How do you grip a surface that is part positive charge and part grease? This site, on a FLYWCH-type domain-containing protein from Aphis craccivora, sets lysines and arginines beside a helix and a proline-rich loop, and a 74-residue minibinder has to cope with all of them. Every structure and binding effect here is inferred by computation, not observed.

Target sequence: MAEIKILGETKLVYGGFIYVRSKLPVNGKTYWECQKVRRKECKARIITTFNISENKHDFVREPTLDDHDHIPNQEQCQSKNFKYYLKRKAEDQPQLPPAQILRTEMAVLSDGVLSQ

Starting binder: NKNEREVIVMETKALVVALDVLHFMDDHDDPGVISDFFNGKVDELYEEFKENPLISKERVYLTALANVLLLPNV

Predicted structure:
Amino acid sequence: MAEIKILGETKLVYGGFIYVRSKLPVNGKTYWECQKVRRKECKARIITTFNISENKHDFVREPTLDDHDHIPNQEQCQSKNFKYYLKRKAEDQPQLPPAQILRTEMAVLSDGVLSQ
Amino acid sequence: NKNEREVIVMETKALVVALDVLHFMDDHDDPGVISDFFNGKVDELYEEFKENPLISKERVYLTALANVLLLPNV
């Protein structure tokens, strides 16, 4: 199973699926729904807790493929992840030329996340 | 010089505008609504650089648009 990736505080990427936060956290729990829920094309929902010692989210119950009304889309997940970190870098270092930022983030995607 | 450094900064901020537009398109399908959002972002960015003689509003618009067209939209 893939690892959880959190994009900002509002999106969770896992297992080829993209989830959006459906409400503000309550009692240490964060509630997420598949991005297709608002268009009534899926009904998958998940809950996570934040593990302070490991600085990561843990599932209350691990989702399965059967929770979703559609197949996973890893290409979309990778594209969303790439665009998020590209935006973060461009906002953090606006003095760098865009081509340099693009090259750097493409190298990180191919090396650091997958093949360390 | 400052004016040339600002062109680089404008270009990188135009990349951010393009990423915001692509994110906005996740939730919006109406071309007119998307166009209004894009043009609003371009106007805001141009205001930041309007004193720079190397930076026209058309340059900001075309720089941001090029990024929208080149970035993946899946």
């Amino acid at each position: 199973m893939a690892e959880i990736k959190i994009l900002g505080e509002t999106k969770l990427v896992y297992g080829g699926f993209i989830y959006v936060r459906s409400k503000l956290p309550v009692n240490g729990k964060t509630y997420w729904e598949c991005q297709k829920v608002r268009r009534k094309e899926c009904k998958a929902r998940i809950i996570t807790t934040f593990n302070i010692s490991e600085n990561k989210h843990d599932f209350v119950r691990e989702p399965t493929l059967d929770d979703h009304d559609h197949i996973p889309n890893q290409e979309q997940c990778q594209s969303k992840n790439f665009k998020y970190y590209l935006k973060r870098k461009a906002e953090d270092q606006p003095q760098l030329p865009p081509a340099q930022i693009l090259r750097t983030e493409m190298a990180v995607l191919s090396d650091g996340v997958l093949s360390q | 010089n400052k004016n040339e450094r600002e062109v680089i900064v404008m270009e990188t901020k135009a990349l951010v505008v393009a990423l915001d537009v692509l994110h906005f398109m996740d939730d919006h399908d109406d071309p007119g609504v998307i166009s209004d959002f894009f043009n609003g972002k371009v106007d805001e960015l141009y205001e930041e650089f309007k004193e720079n003689p190397l930076i026209s509003k058309e340059r900001v618009y075309l720089t941001a648009l090029a990024n929208v067209l080149l970035l993946p939209n899946v």

Problem: Round 1 tries L65K in the binder's third helix, where the leucine has no steady contact with the target. Keep, cut or indifferent?

Solution: Keep; predicted binding improves, making this the best design so far. The lysine has no steady contact either, so the interface doesn't explain the gain.

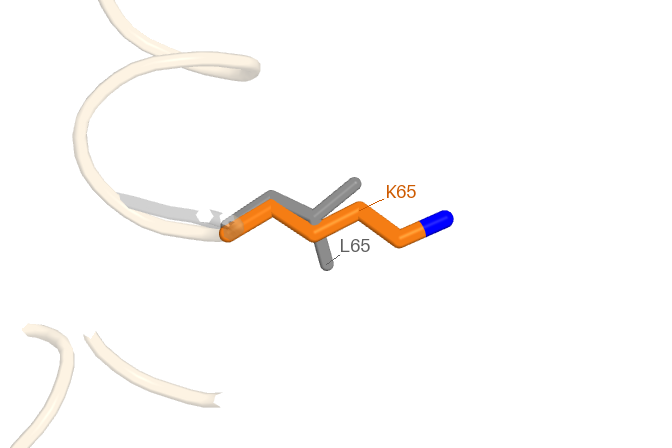
L65K, with no target residue near enough to draw; close-ups show old side chains in gray, new ones in orange and target residues in blue. These views use one predicted model apiece and draw its polar contacts as dashes; only those that persist from model to model count as bonds in the text.

Problem: Round 2 tries I8F in the binder's first helix, where isoleucine rests against target P97. Does predicted binding go down?

Solution: Yes, sharply, and the model finds no convincing way to dock the binder. The aromatic ring is probably too bulky for this spot.

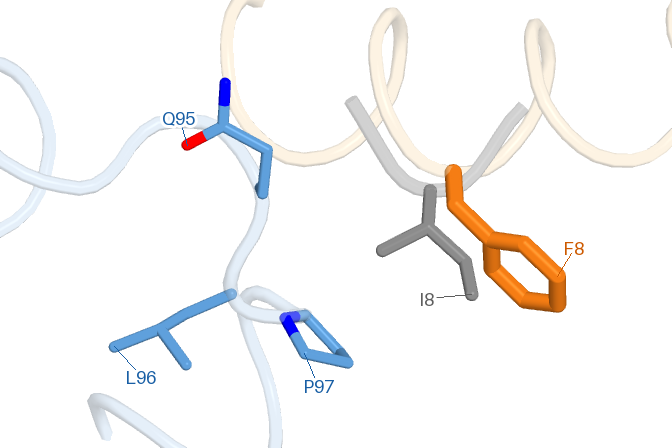
I8F beside target Q95, L96 and P97.

Problem: Round 3 combines I8M, K13L, L19A and L71V. Binder I8 meets target P97, K13 grazes P94, L19 lies against K83, L86 and K87, and L71 brushes L86 and L102. Is the binder improved?

Solution: It appears not; predicted binding is far worse, with no reliable pose. Shrinking the well-packed L19 is a plausible cause, but the four edits can't be separated.

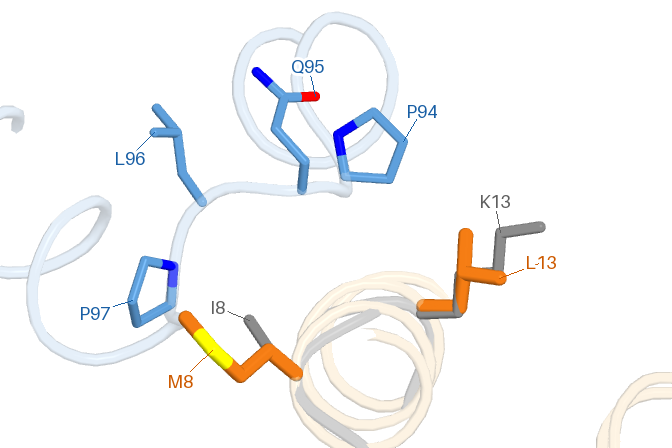
I8M and K13L, overlaid on the earlier design's pose, with target P94 through P97.

Problem: Round 4 pairs D27N with P72V. Binder D27 grazes target R38, while P72 sits against S79 and K83, with a backbone hydrogen bond to the latter. True or false: the pair strengthens predicted binding?

Solution: False; it is essentially unchanged, so neither edit is kept. N27 brushes target R39 and V72 only grazes K83. Binder L71 and V74 form backbone hydrogen bonds to target K83 and S79, which may compensate.

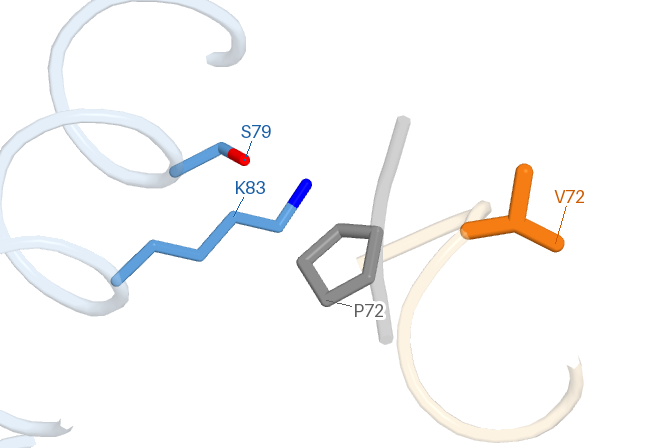
P72V near target S79 and K83.

Problem: Round 5 tries V9K and P72D. Binder V9 leans on target P94, and P72 on S79 and K83. Gain, loss or no change?

Solution: No change is predicted. K9 still meets target P94, presumably through its hydrocarbon stem. D72 has no lasting contact, but binder L71 again takes over the bond to K83.

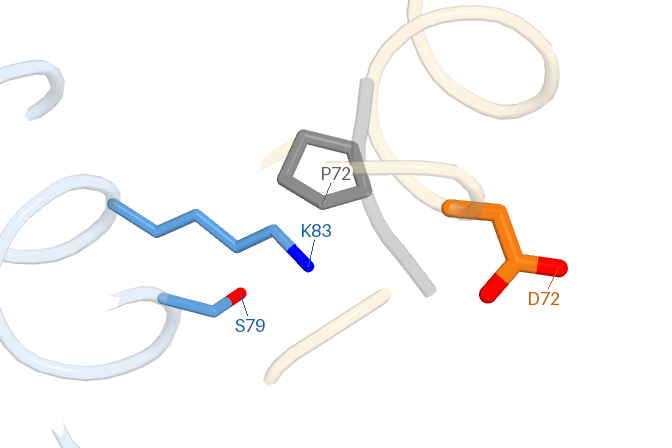
P72D near target S79 and K83.

Problem: Round 6 brings I8T, D43S, E58K and P72K. Binder I8 touches target P97 and P72 touches S79 and K83, while D43 and E58 have no steady partners. What's the call?

Solution: Indifferent; predicted binding is flat. T8 keeps the P97 contact, perhaps because threonine is compact and branched like isoleucine. S43 and K58 remain unengaged, and K72 skims target K83 as the binder's tail finds other backbone bonds.

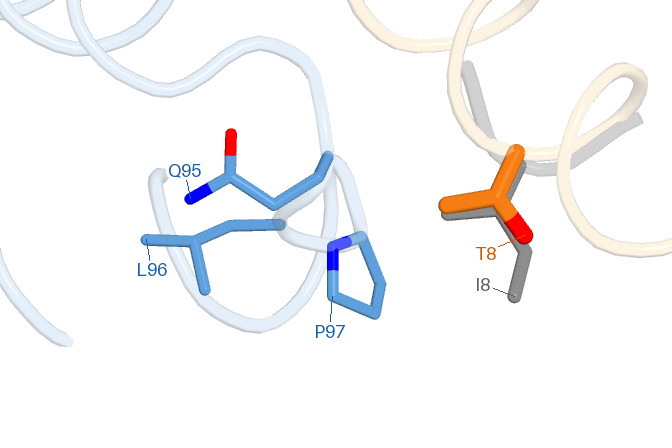
I8T beside target Q95, L96 and P97.

Problem: Round 7 tries E11Y, replacing a binder glutamate that lies against target P98. Does predicted binding fall?

Solution: Yes, it falls, and the edit is dropped. Tyrosine still touches P98, and contacts even appear elsewhere, so the loss has no obvious explanation at the interface.

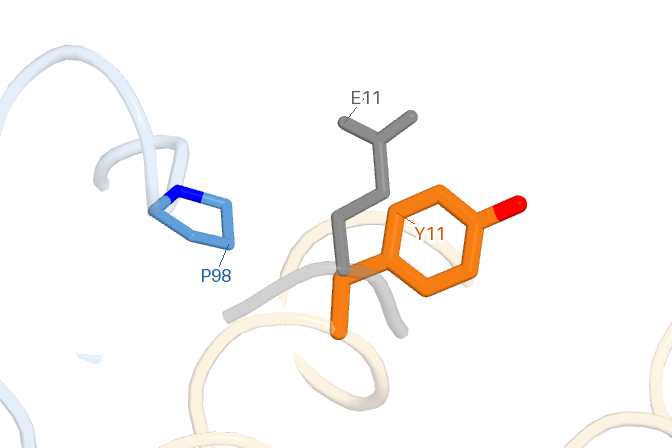
E11Y next to target P98.

Problem: Round 8 pairs H23D with N67F. Binder H23 only brushes target K11, and N67 has no steady contact. Do these edits help?

Solution: It appears so; predicted binding improves, and both join L65K in the best design so far. D23 forms a salt bridge with target K11, while F67 settles against P98. An acid suits a lysine and an aromatic face suits a proline ring, so either or both could be responsible.

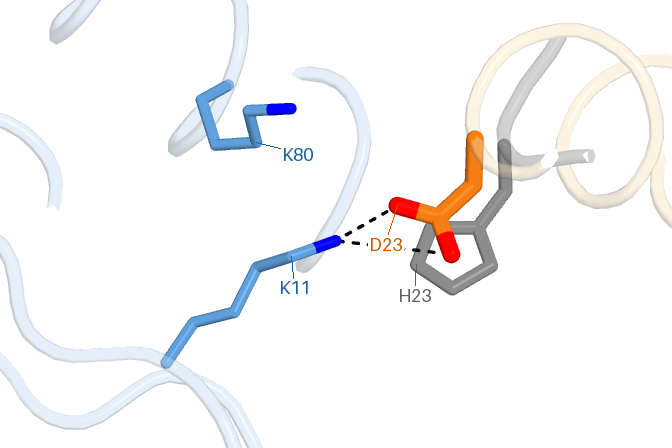
H23D with target K11 and K80.

Problem: Round 9 tries D23Y, replacing the binder aspartate paired with target K11. True or false: this strengthens predicted binding?

Solution: False; it gets weaker. Tyrosine leans on target Y84 and hydrogen-bonds to its backbone, but the salt bridge is gone, as is binder V74's bond to Q76. Negative charge seems more useful here than ring packing.

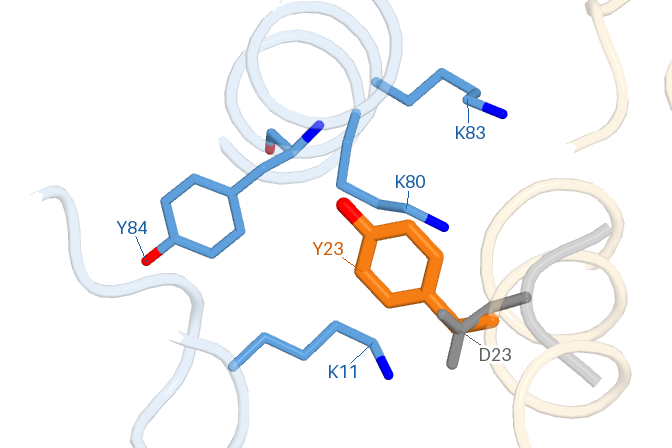
D23Y among target K11, K80, K83 and Y84.

Problem: Round 10 combines T12S, V16A, D20R and D29Q. Binder T12 nestles against target A90 and P94 and hydrogen-bonds to the L96 backbone, and V16 covers K87, A90 and E91. D20 and D29 form salt bridges with target K87 and R39, respectively. Gain, loss or no change?

Solution: A large predicted loss, with no credible docked arrangement. Trimming two packed side chains while removing two acids probably costs too much, though no single edit can be blamed.

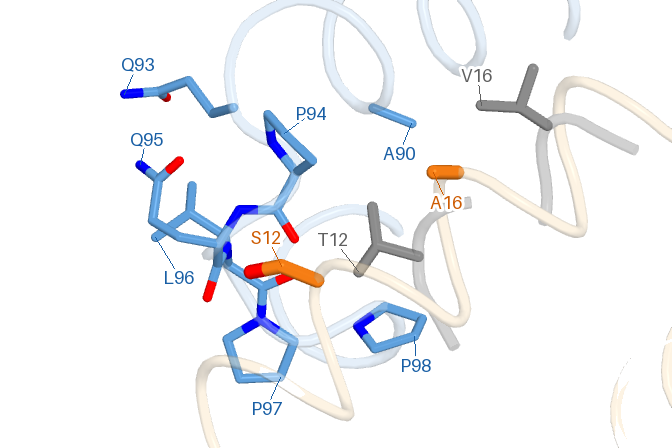
T12S and V16A, overlaid on the earlier design's pose, with target A90 and Q93 through P98.

Problem: Round 11 tries E11L and F67I, changing two binder residues that both touch target P98. Keep, cut or indifferent?

Solution: Cut; predicted binding worsens. L11 holds its contact, but I67 loses P98, and binder P72 loses its bond to K83. Removing the ring may matter, but so may removing the glutamate, as round 7 suggests.

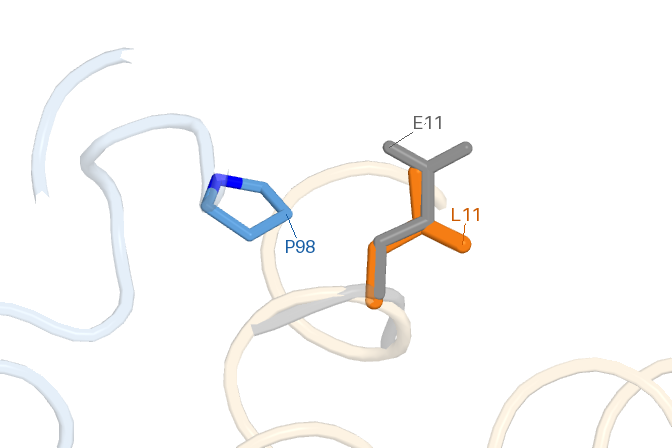
E11L next to target P98.

Problem: Round 12 pairs N1S with I8T. Binder N1 has no steady partner, and I8 rests on target P97. Is predicted binding going down?

Solution: No, it stays level, and the pair is set aside. S1 stays unengaged, and threonine again seems an adequate stand-in against P97.

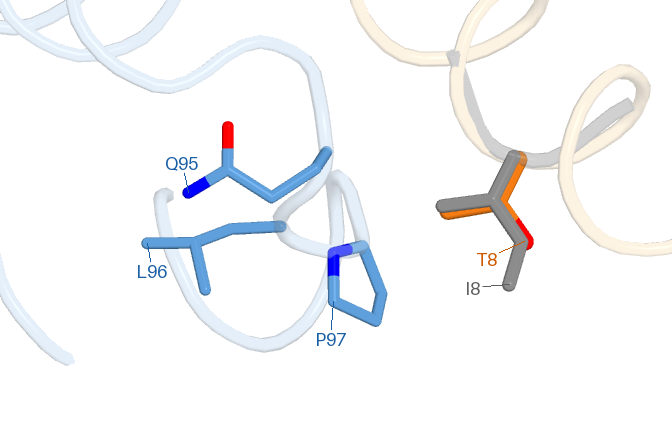
I8T with target Q95, L96 and P97.

Problem: Round 13 tries V74Q at the binder's tip, where valine touches target E75 and Q76 and makes a backbone hydrogen bond to Q76. Is this an improvement?

Solution: It appears not; predicted binding barely moves. Q74 makes a backbone bond to target K83 instead, and binder D26 gains a salt bridge with K11, possibly offsetting the lost packing.

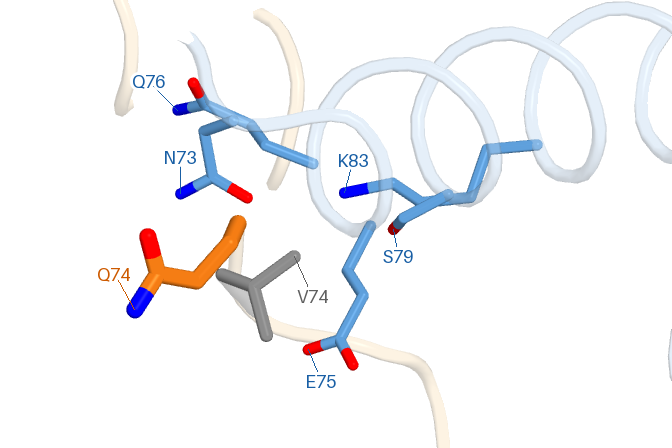
V74Q with target N73, E75, Q76, S79 and K83.

Problem: Round 14 tries L19I and D27Y. Binder L19 lies across target K83, L86 and K87, while D27 skims R38 and R39. True or false: predicted binding strengthens?

Solution: False; it stays about the same, so neither is kept. I19 preserves the same contacts, as might be expected from a similarly sized hydrophobe, and Y27 leans on target R38.

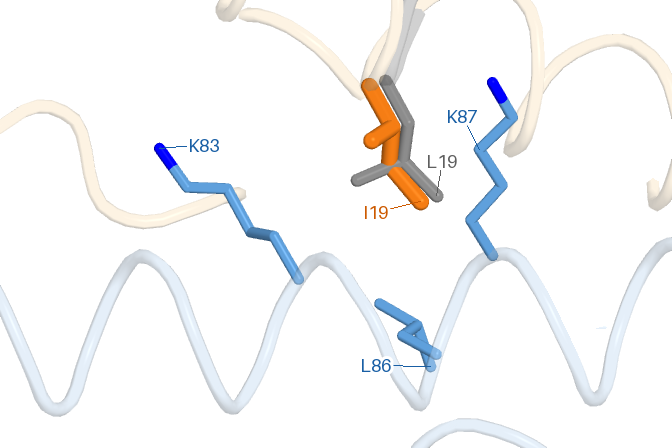
L19I against target K83, L86 and K87.

Problem: Round 15 combines N1S, I8T, D20K and D30G. Binder I8 meets target P97 and D20 forms a salt bridge with K87, while N1 and D30 have no steady contacts. Gain, loss or no change?

Solution: A predicted gain, and all four edits enter the best design so far. T8 keeps P97, S1 and G30 stay unengaged, and K20 only grazes target K87 and E91. The binder's acids change partners: D23 moves from target K11 to K87, D27 picks up K11, and D26's backbone bond shifts from R39 to R38. Since N1S and I8T together were neutral, D20K, D30G or both probably contribute, perhaps through this rearrangement.

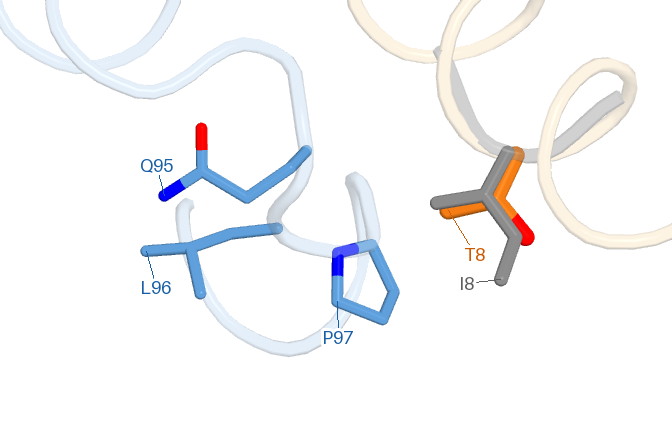
I8T alongside target Q95, L96 and P97.

Problem: Round 16 pairs D27T with N73S. Binder D27 now has a salt bridge to target K11, and binder N73 brushes K83. What's the call?

Solution: Cut; predicted binding worsens. T27 rests on target Q35, and S73 still brushes K83. Binder D23 swings back from K87 to K11, while D26 and D29 lose their links to R38. Position 27 tolerated other edits before it held this bridge, so its charge may matter more now, though N73S could share the blame.

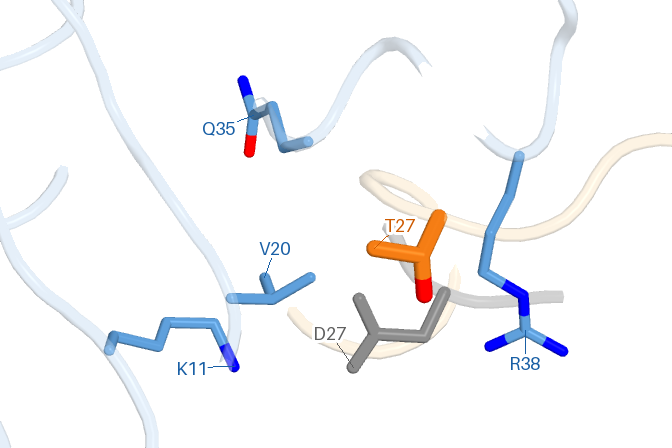
D27T with target K11, V20, Q35 and R38.

Problem: Round 17 tries L19E and V74H. Binder L19 covers target K83, L86 and K87, and V74 touches E75, Q76 and S79, with a backbone bond to Q76. Does predicted binding drop?

Solution: Yes, steeply, leaving no trustworthy pose. Despite the nearby lysines, L19 probably serves as a greasy partner for their stems and for L86, a job glutamate does poorly. The histidine may also contribute.

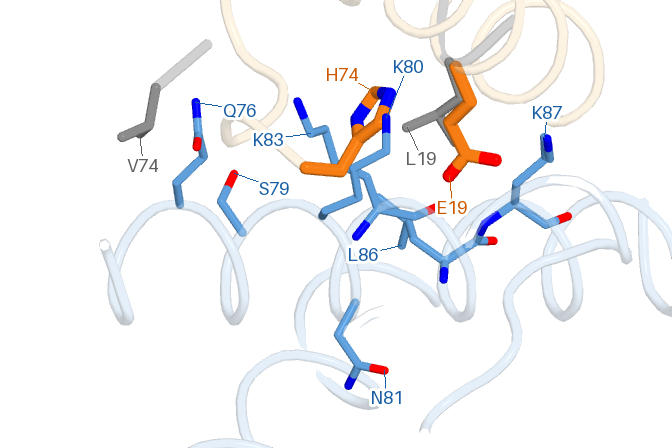
V74H and L19E, overlaid on the earlier design's pose, with target residues including Q76, S79, K83, L86 and K87.

Problem: Round 18 combines K20D, G30S, F67H and P72A. Binder K20 grazes target K87 and E91, G30 has no steady partner, F67 meets P98, and P72 holds S79 and K83. Is the binder improved?

Solution: It appears not; predicted binding worsens. D20 regains K87, H67 keeps P98, and neither S30 nor A72 makes steady contact. Binder D23 returns to target K11, and D27 loses that bridge. Undoing round 15's charge pairing may be the cost, but no edit is isolated.

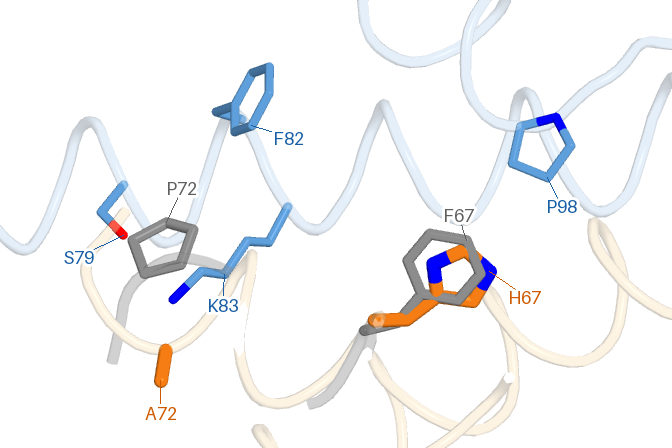
P72A and F67H with target S79, F82, K83 and P98.

The overall best is the round 15 design, carrying N1S, I8T, D20K, H23D, D30G, L65K and N67F. It is predicted to bind far better than the start, with a confidently modelled interface.

Final binder: SKNEREVTVMETKALVVALKVLDFMDDHDGPGVISDFFNGKVDELYEEFKENPLISKERVYLTAKAFVLLLPNV

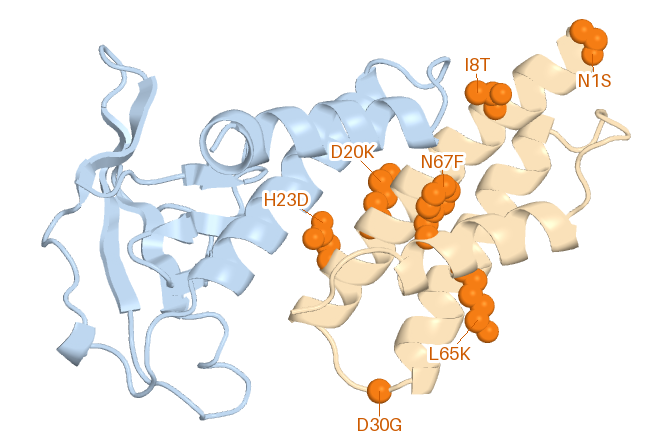
The final complex, with the target in pale blue, the binder in pale orange and side chains that differ from the start as orange spheres.

So what does this target want? The predictions favor close packing from the binder's first helix: a compact, branched residue at 8 against target P97, T12 and V16 around A90, and leucine or isoleucine at 19 against K83, L86 and K87. At target P98, they favor glutamate at binder position 11 and, more tentatively, phenylalanine at 67.

They also favor aspartates at binder positions 23, 26, 27 and 29, facing target K11, R38, R39, K80 and K87. Placement seems to count for more than total charge, since the best design gives up the acids at 20 and 30. The binder's tail is more forgiving, with substitutions tolerated at 72 and 74.

The predictions argue against phenylalanine at 8 and tyrosine at 11 or 23. On evidence from combined edits only, they also warn against shrinking 12, 16 or 19, or putting a charge at 19.